Biochemist: The target is the YCII-related domain-containing protein from Cyanobacteriota, and the binder is a nanobody.
Target sequence: MPWFIKRETLRCSGAKMRQTIAEHHDWVHRLRAEGVSISSGYLVDGQGTPGGGGLLLLQASDYRSAEALILQDPMVRSGQVDWQLHQWVAAVGQLNAT
Starting nanobody, numbered sequentially along the chain: QVQLQESGGGLVQAGGSLRLSCAASGSVSGFRMITWYRQAPGKQREWVATMTSSGATFYASSVEGRFTLSRDNAKNTVYLQMNSLKPEDTAVYYCNLRRSNRGYWGQGTQVTVSS

The two are predicted to dock like this:
């Protein structure tokens, strides 16, 4: 099953997004309980400083299916993130996230 | 470069209707996704409706059955038909167009529903 990557950057301060982030984590937990391979995190620099934005990894049957899932994401629905969705196509190795 | 212009806002009495338009300028070939948001004074921005490139539509529960998305691909324009308007629909309405993994925002159009 293909892997997809959703990258996102906040358009507003993180302090304003605390509730939405909590809802996002709950949404990811619900999908995982349903058996979806999905993981959520954020990106830090070489000194551990946040600012690289959010990263969502998910499996779906195709790009359209991945897109339909992320349209439910509270972060996306807030209108407060700029986001991109790409398929990760393995050239060497594989993703094994659980 | 994509530029968006919302129009069709205004003052209307409760129970009335408005049609909002979101027109894209510049070189645009096919929208991937169109989303409407709204924001009332002192409130957080709220998702209203989304149309995907396949034509599938999704609505917030607060507007489902009253609002309808449509598009005119030849004019690069999306419409939000708002029927049975209520005072709680009062807000600035924004469109967001997605193309090539980028989202573009308009400046918004005011909708005011008087009781």
């Amino acid at each position: 099953m293909p892997w997809f990557i959703k990258r996102e950057t906040l358009r507003c301060s993180g302090a304003k997004m605390r509730q939405t982030i909590a809802e996002h984590h709950d949404w990811v937990h619900r999908l995982r309980a349903e058996g979806v391979s999905i993981s959520s995190g954020y990106l830090v620099d070489g000194q551990g400083t946040p600012g690289g934005g959010g990263l969502l990894l998910l499996q779906a049957s195709d790009y359209r299916s991945a897109e339909a899932l992320i349209l439910q994401d509270p972060m996306v629905r807030s209108g407060q993130v700029d986001w991109q969705l790409h398929q990760w196509v393995a050239a060497v190795g594989q993703l094994n996230a659980t | 470069q994509v530029q968006l212009q919302e129009s069709g806002g205004g003052l209307v009495q409760a129970g009335g209707s408005l049609r909002l338009s979101c027109a894209a300028s510049g070189s645009v070939s096919g929208f991937r996704m169109i989303t409407w948001y709204r924001q009332a004074p002192g409130k957080q921005r709220e998702w209203v409706a989304t149309m995907t490139s396949s034509g599938a539509t999704f609505y917030a529960s607060s507007v489902e059955g009253r609002f309808t998305l449509s598009r005119d691909n030849a004019k690069n324009t999306v419409y939000l038909q708002m029927n049975s308007l209520k005072p709680e629909d009062t807000a600035v309405y924004y469109c967001n167009l997605r193309r090539s993994n980028r989202g573009y925002w308009g400046q918004g159009t005011q909708v005011t529903v008087s009781s």
Every structure here, and every effect on binding, is computed by a structure prediction model that scores the interface; none of it is measured. Start with CDR3: what does Asn101 to Thr do?

Structural biologist: It brings a large predicted loss, so the baseline stays as it is. In the baseline, the Asn101 side chain hydrogen-bonds to the target's Leu85 backbone and to His86, and it rests against Gln84, all on one strand. With Thr, the model no longer settles on a dependable placement. Thr is shorter and has no amide, so it probably cannot replace those polar contacts.

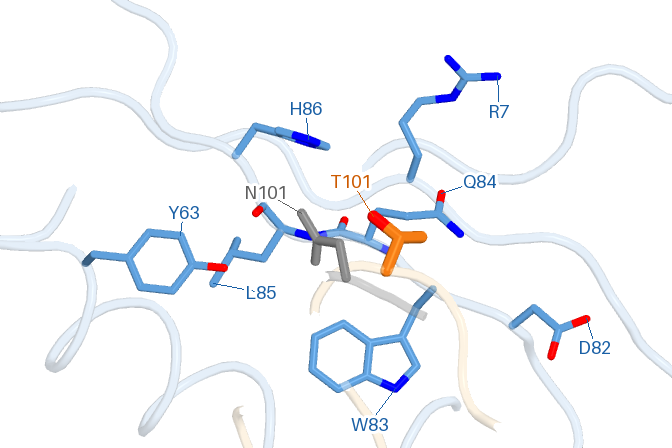
Close-up of Asn101 to Thr laid onto the baseline's pose, with the old side chain gray, the new one orange and target residues including Gln84, Leu85 and His86 blue. Throughout, dashed lines are the polar contacts of just the one model drawn; the text follows the consensus of the predictions, so the two can differ.

Biochemist: The next candidate has two changes, Arg32 to Lys in CDR1 and Ser54 to Asn in CDR2. How does it fare?

Structural biologist: Predicted affinity falls sharply. Arg32 forms a salt bridge with the target's Glu67, on a helix, and Lys32 holds no lasting contact there despite keeping the positive charge. Residue 54 touches target Arg64 both before and after. The lost salt bridge may contribute, but the contacts don't fully explain so large a drop, and the two changes are not separated.

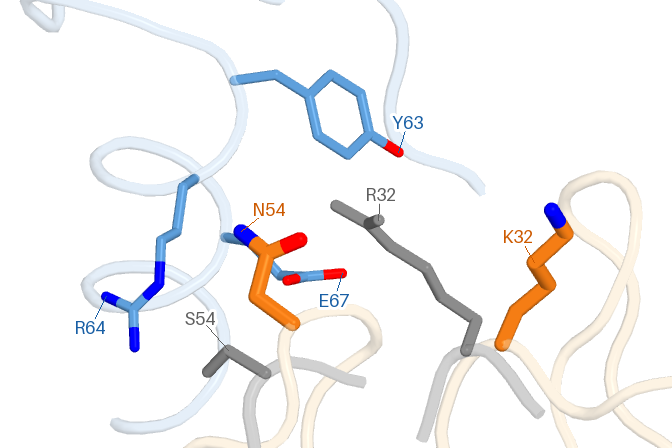
Close-up of Arg32 to Lys and Ser54 to Asn near target residues Tyr63, Arg64 and Glu67.

Biochemist: What about Met33 to Phe in CDR1, together with Asn101 to Thr?

Structural biologist: The modelled interaction gets much weaker. Met33 lies against Glu67, Leu71 and Trp83 of the target, but the candidate has no reliable placement from which to read what Phe33 does. Asn101 to Thr is already strongly unfavorable alone, which is probably enough to account for the result. Phe33 itself remains unjudged.

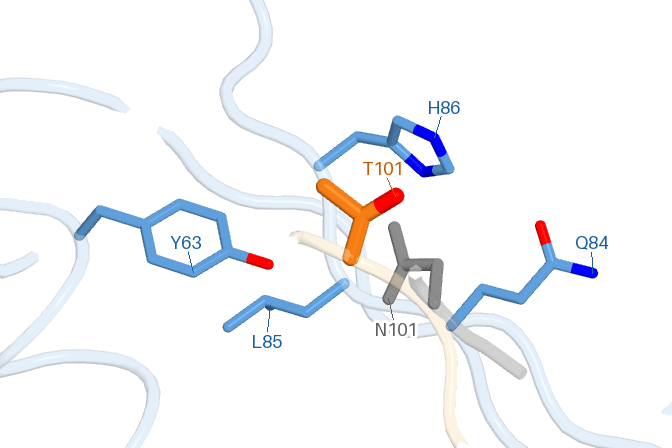
Close-up of Asn101 to Thr near target residues Gln84, Leu85 and His86.

Biochemist: Now two CDR3 changes together: Arg98 to His and Asn101 to Leu.

Structural biologist: Another large predicted loss. The baseline's Arg98 side chain hydrogen-bonds to the backbone of target Trp83 and packs against that residue, while Asn101 holds Leu85 and His86. The model finds no trustworthy arrangement for the replacements. His is shorter than Arg and Leu cannot hydrogen-bond through its side chain, so both anchors may suffer, but the share of each is unknown.

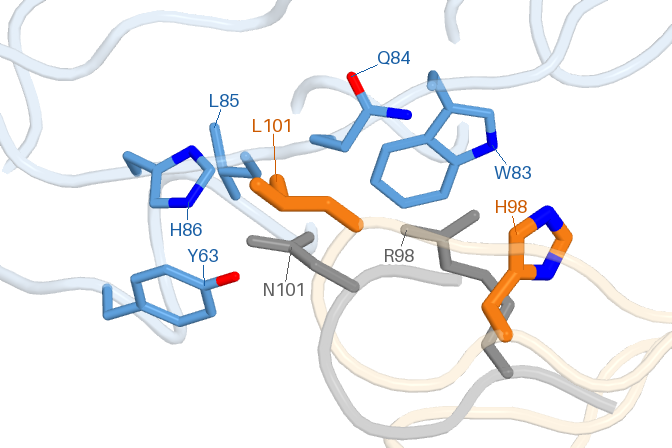
Close-up of Arg98 to His and Asn101 to Leu laid onto the baseline's pose, near target residues Trp83, Gln84, Leu85 and His86.

Biochemist: And Arg98 to Ala on its own?

Structural biologist: Predicted binding is greatly reduced, and here a single change is responsible. Ala is too small to offer either the hydrogen bond to the Trp83 backbone or the packing on Trp83, and the modelled complex loses its clear placement. The inference is that this strand needs the reach of Arg98.

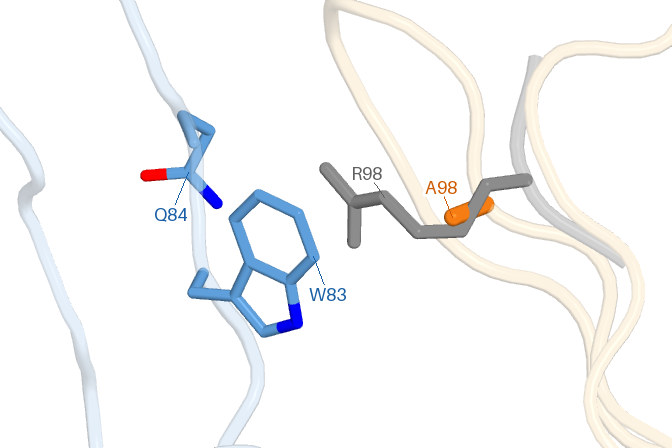
Close-up of Arg98 to Ala laid onto the baseline's pose, near target residues Trp83 and Gln84.

Biochemist: Back to CDR1, with Met33 to Ser alone.

Structural biologist: This one gives a predicted gain, and Ser33 is carried forward in the baseline. Met33 had packed on target Glu67, Leu71 and Trp83; Ser33 only grazes Leu71. Meanwhile, two CDR2 neighbours pick up contacts: Thr52 packs on Leu71 and Ser53 hydrogen-bonds to Glu67. Framework Trp105 gives up its contact with target Arg11. A smaller residue at 33 may leave room for CDR2 to sit closer to the helix.

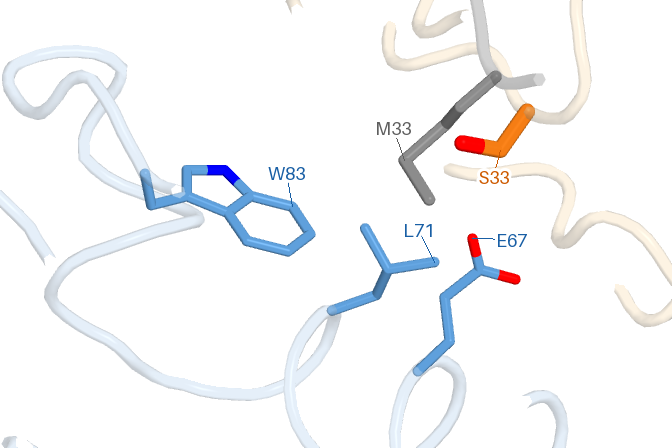
Close-up of Met33 to Ser near target residues Glu67, Leu71 and Trp83.

Biochemist: On that baseline, Phe58 to Asp in CDR2 comes with Arg98 to Asn in CDR3. The outcome?

Structural biologist: Predicted affinity drops steeply, and the baseline is kept. Phe58 has only slight contact with target Gln72 and Arg77, whereas Arg98 still holds Trp83. Neither new residue can be placed with confidence. Asn is shorter than Arg and uncharged, so losing the Trp83 anchor is a likely cause, though Asp58 cannot be cleared of blame.

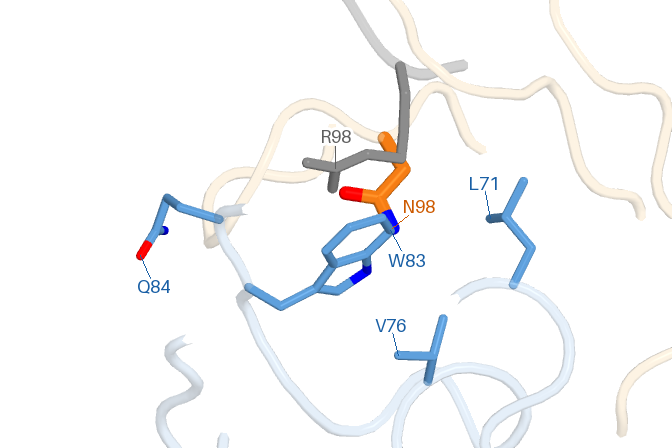
Close-up of Arg98 to Asn laid onto the baseline's pose, near target residues Trp83 and Gln84.

Biochemist: Next, Phe58 to Met in CDR2 with Arg102 to Lys in CDR3.

Structural biologist: Predicted binding is improved, so both changes join Ser33 in the baseline. Met58 now packs on target Leu71, where Phe58 had made only light contact with Gln72 and Arg77. Residue 102 has no lasting contact with the target as Arg or as Lys. A flexible, greasy Met suits a Leu surface, but the two changes arrive together, so the gain cannot be assigned to either.

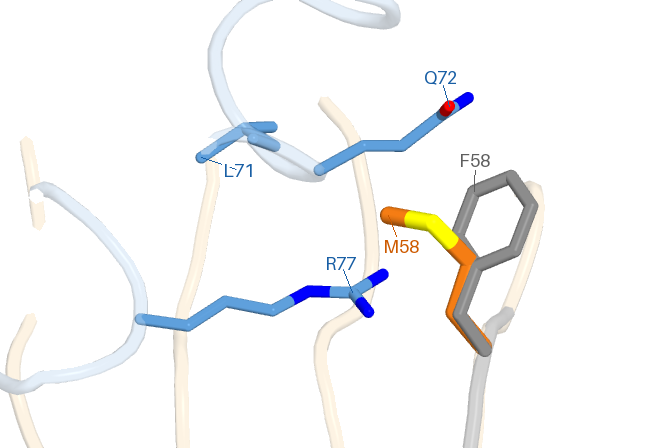
Close-up of Phe58 to Met near target residues Leu71, Gln72 and Arg77.

Biochemist: What does Ser53 to Arg, in CDR2, do to this baseline?

Structural biologist: Predicted binding is essentially unchanged, and Ser53 stays. Its hydrogen bond to target Glu67 disappears, and Arg53 finds no stable partner despite its opposite charge. Thr52 also leaves Leu71. In exchange, Arg32 packs on Glu67 and Ser33 on Leu71. These neighbouring contacts probably offset the losses.

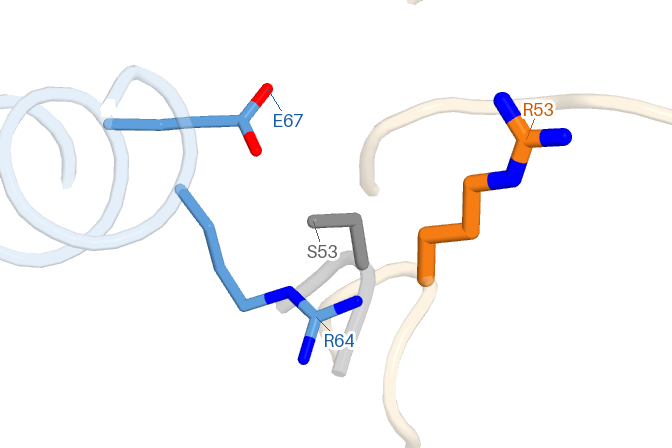
Close-up of Ser53 to Arg near target residues Arg64 and Glu67.

Biochemist: Then a pair, Ser54 to Tyr in CDR2 and Asn101 to Lys in CDR3.

Structural biologist: The modelled interaction becomes far weaker. Tyr54 does pack on target Arg64, which Ser54 had only brushed. Lys101, however, keeps just a faint contact with Gln84 and loses the hydrogen bonds to Leu85 and His86. Arg98 swaps its bond to the Trp83 backbone for a salt bridge with Glu67, and Thr52 and Ser53 lose their helix contacts. Lys is longer than Asn and charged, so it may fit poorly at 101, but the pair is not resolved.

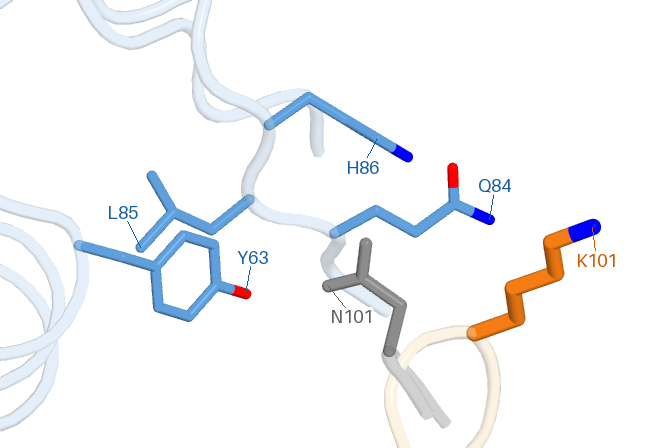
Close-up of Asn101 to Lys near target residues Gln84, Leu85 and His86.

Biochemist: Met58 to Asn, by itself?

Structural biologist: No real change in predicted affinity, and Met58 is retained. Asn58 gives up the packing on target Leu71 for a marginal touch on Arg77, and Ser53 loses its bond to Glu67. Against that, Arg32 packs on Glu67 and Ser33 on Leu71. It seems the contact from Met58 can be compensated for by its neighbours.

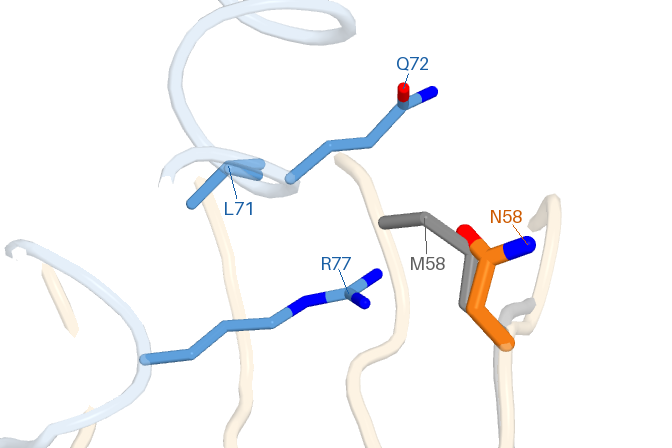
Close-up of Met58 to Asn near target residues Leu71, Gln72 and Arg77.

Biochemist: Staying in CDR2, Thr52 to Lys.

Structural biologist: A severe predicted loss. Thr52 packs on target Leu71; with Lys52, the model has no dependable pose to offer. A long, charged side chain is probably a poor match for that greasy Leu.

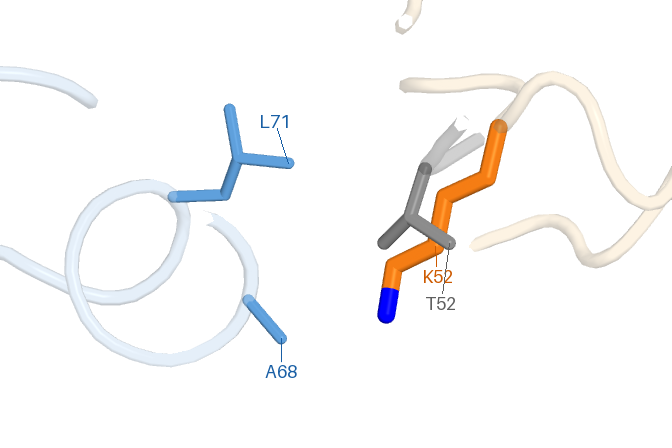
Close-up of Thr52 to Lys near target residues Ala68 and Leu71.

Biochemist: And Arg99 to Ile in CDR3?

Structural biologist: Predicted binding holds level, and Arg99 remains in the baseline. Neither Arg99 nor Ile99 keeps any steady contact with the target, which would explain why even this big shift in charge and polarity matters so little.

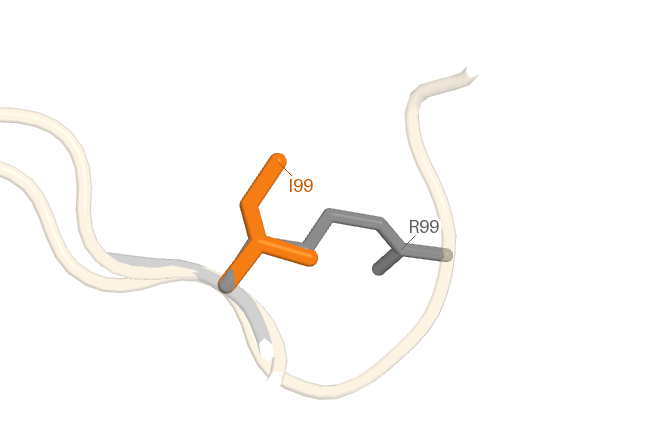
Close-up of Arg99 to Ile, with no target residue close enough to be drawn.

Biochemist: Thr50 to Asn in CDR2 now comes with Asn101 to Asp in CDR3.

Structural biologist: The prediction is about even with the baseline, which is kept. Asn50 only skims target Leu71 and Arg77, where Thr50 had packed on Leu71. Asp101 still hydrogen-bonds to His86 and packs on it, and pairs with Leu85 backbone to backbone. Contacts from Arg32, Thr52 and Ser53 to the helix vanish, but Arg98 gains a salt bridge with Glu67, the Ser100 backbone bonds to Tyr63, and Met58 packs on Gln72. The interface appears to rearrange without net benefit.

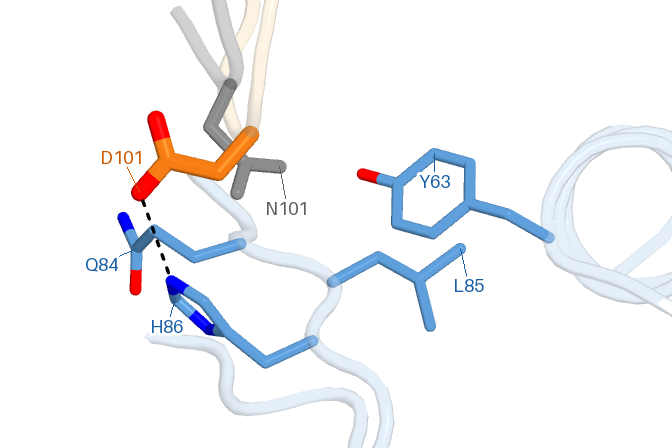
Close-up of Asn101 to Asp near target residues Tyr63, Gln84, Leu85 and His86.

Biochemist: The same Asn101 to Asp appears again, this time with Arg32 to His in CDR1.

Structural biologist: Predicted binding is reduced, plainly though not drastically. Arg32 had packed on target Tyr63 and paired with Glu67; His32 makes no lasting contact. Asp101 keeps His86 but loses Gln84 and Leu85. Met58 also leaves Leu71, while Phe31 gains packing on Arg64. The shorter His may fail to reach Glu67, yet the combination leaves the blame shared.

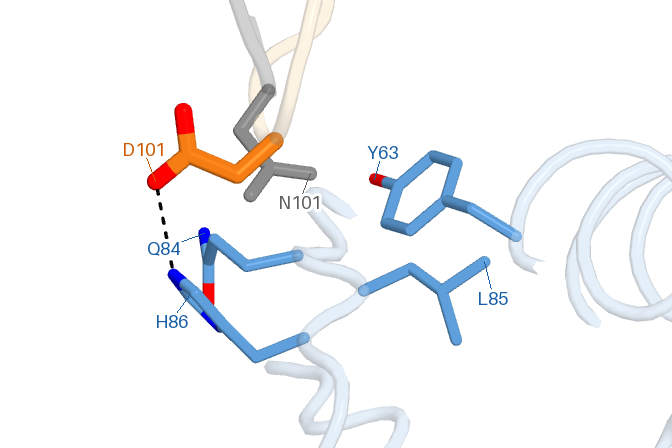
Close-up of Asn101 to Asp near target residues Tyr63, Gln84, Leu85 and His86.

Biochemist: What happens with Thr50 to Trp in CDR2?

Structural biologist: Predicted affinity collapses. Thr50 packs on target Leu71, and Trp50 leaves the model without a convincing placement. Trp is aromatic and could in principle pack on Leu, so its sheer bulk is the likelier problem.

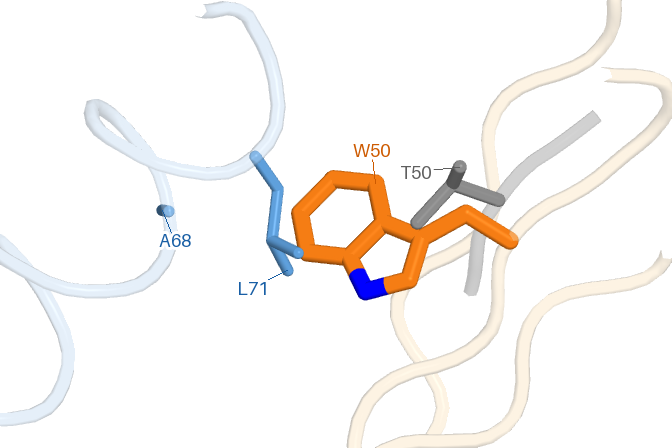
Close-up of Thr50 to Trp near target residues Ala68 and Leu71.

Biochemist: Arg32 to Met, alone?

Structural biologist: Little or no predicted effect, so Arg32 stays. Met32 cannot form the salt bridge with target Glu67, and the packing on Tyr63 goes too. The backbone of Ser53 now hydrogen-bonds to Glu67, which may cover part of the loss. In this baseline, at least, the salt bridge looks dispensable.

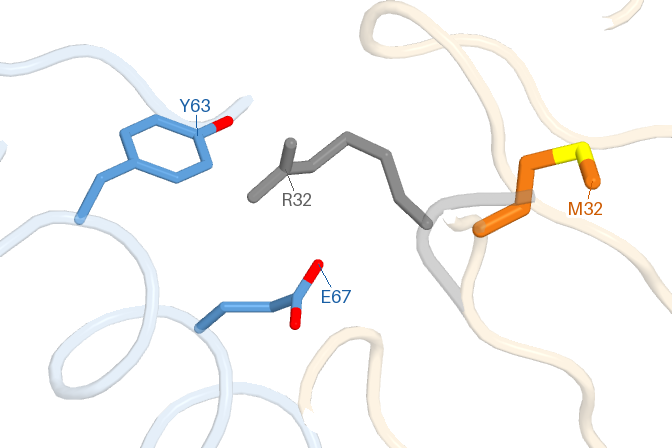
Close-up of Arg32 to Met near target residues Tyr63 and Glu67.

Biochemist: And Asn101 to Ile in CDR3?

Structural biologist: Predicted binding is on a par with the baseline, which does not change. Ile101 loses the side-chain hydrogen bonds but packs on target Gln84, Leu85 and His86, and its backbone pairs with that of Leu85. Arg98 gains a salt bridge with Glu67 and the Ser100 backbone reaches Tyr63, while Thr52, Ser53 and Met58 lose their earlier helix contacts, Met58 moving to Gln72. Greasy packing may stand in for the lost polar bonds, something the smaller Thr did not manage.

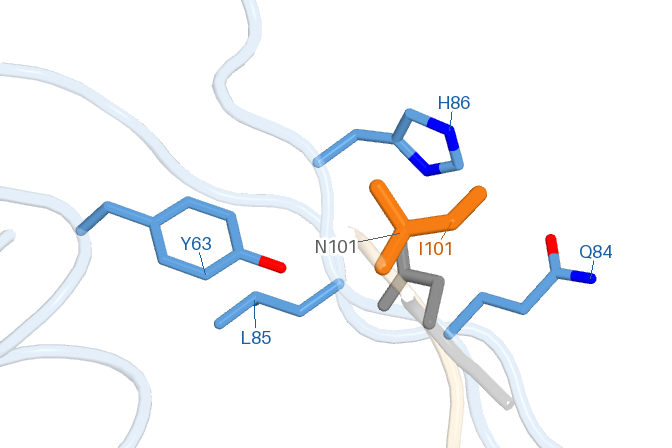
Close-up of Asn101 to Ile near target residues Tyr63, Gln84, Leu85 and His86.

Biochemist: Which design is best overall?

Structural biologist: The one carrying Met33 to Ser, Phe58 to Met and Arg102 to Lys, with predicted binding better than the start.
Final nanobody: QVQLQESGGGLVQAGGSLRLSCAASGSVSGFRSITWYRQAPGKQREWVATMTSSGATMYASSVEGRFTLSRDNAKNTVYLQMNSLKPEDTAVYYCNLRRSNKGYWGQGTQVTVSS

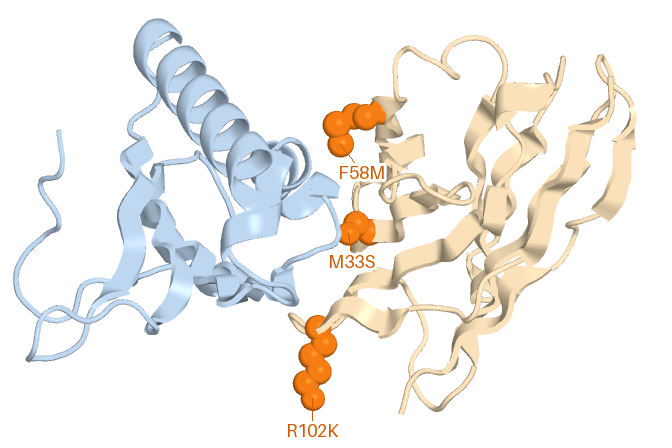
The whole final complex, with the target pale blue, the binder pale orange and the side chains that differ from the start shown as orange spheres.

Biochemist: So what does this target want from a binder?

Structural biologist: The predictions favor two anchors on the strand at Trp83 to His86. Position 98 wants a long Arg that reaches the Trp83 backbone: Ala alone is very costly, and His and Asn fail too, though each in company. Position 101 wants Asn, or Ile, which packs instead. Asp gives mixed results in pairs, Thr is clearly poor, and Lys and Leu are doubtful because other changes came with them.

Facing the helix around Glu67 and Leu71, CDR2 is best kept small at 50 and 52: avoid Trp at 50 and Lys at 52. Ser is favored over Met at 33. At 58, Met and Asn score alike, while Asp is suspect but not isolated. An Arg at 32 can pair with Glu67, yet Met does as well, so that charge is optional. Position 53 accepts Ser or Arg, and position 99, which has no steady contact, accepts Arg or Ile.

Framework Tyr37, Trp47 and Trp105 also touch the target, around Val76 to Gly79. They were never varied, so keeping them is the cautious choice rather than a demonstrated need.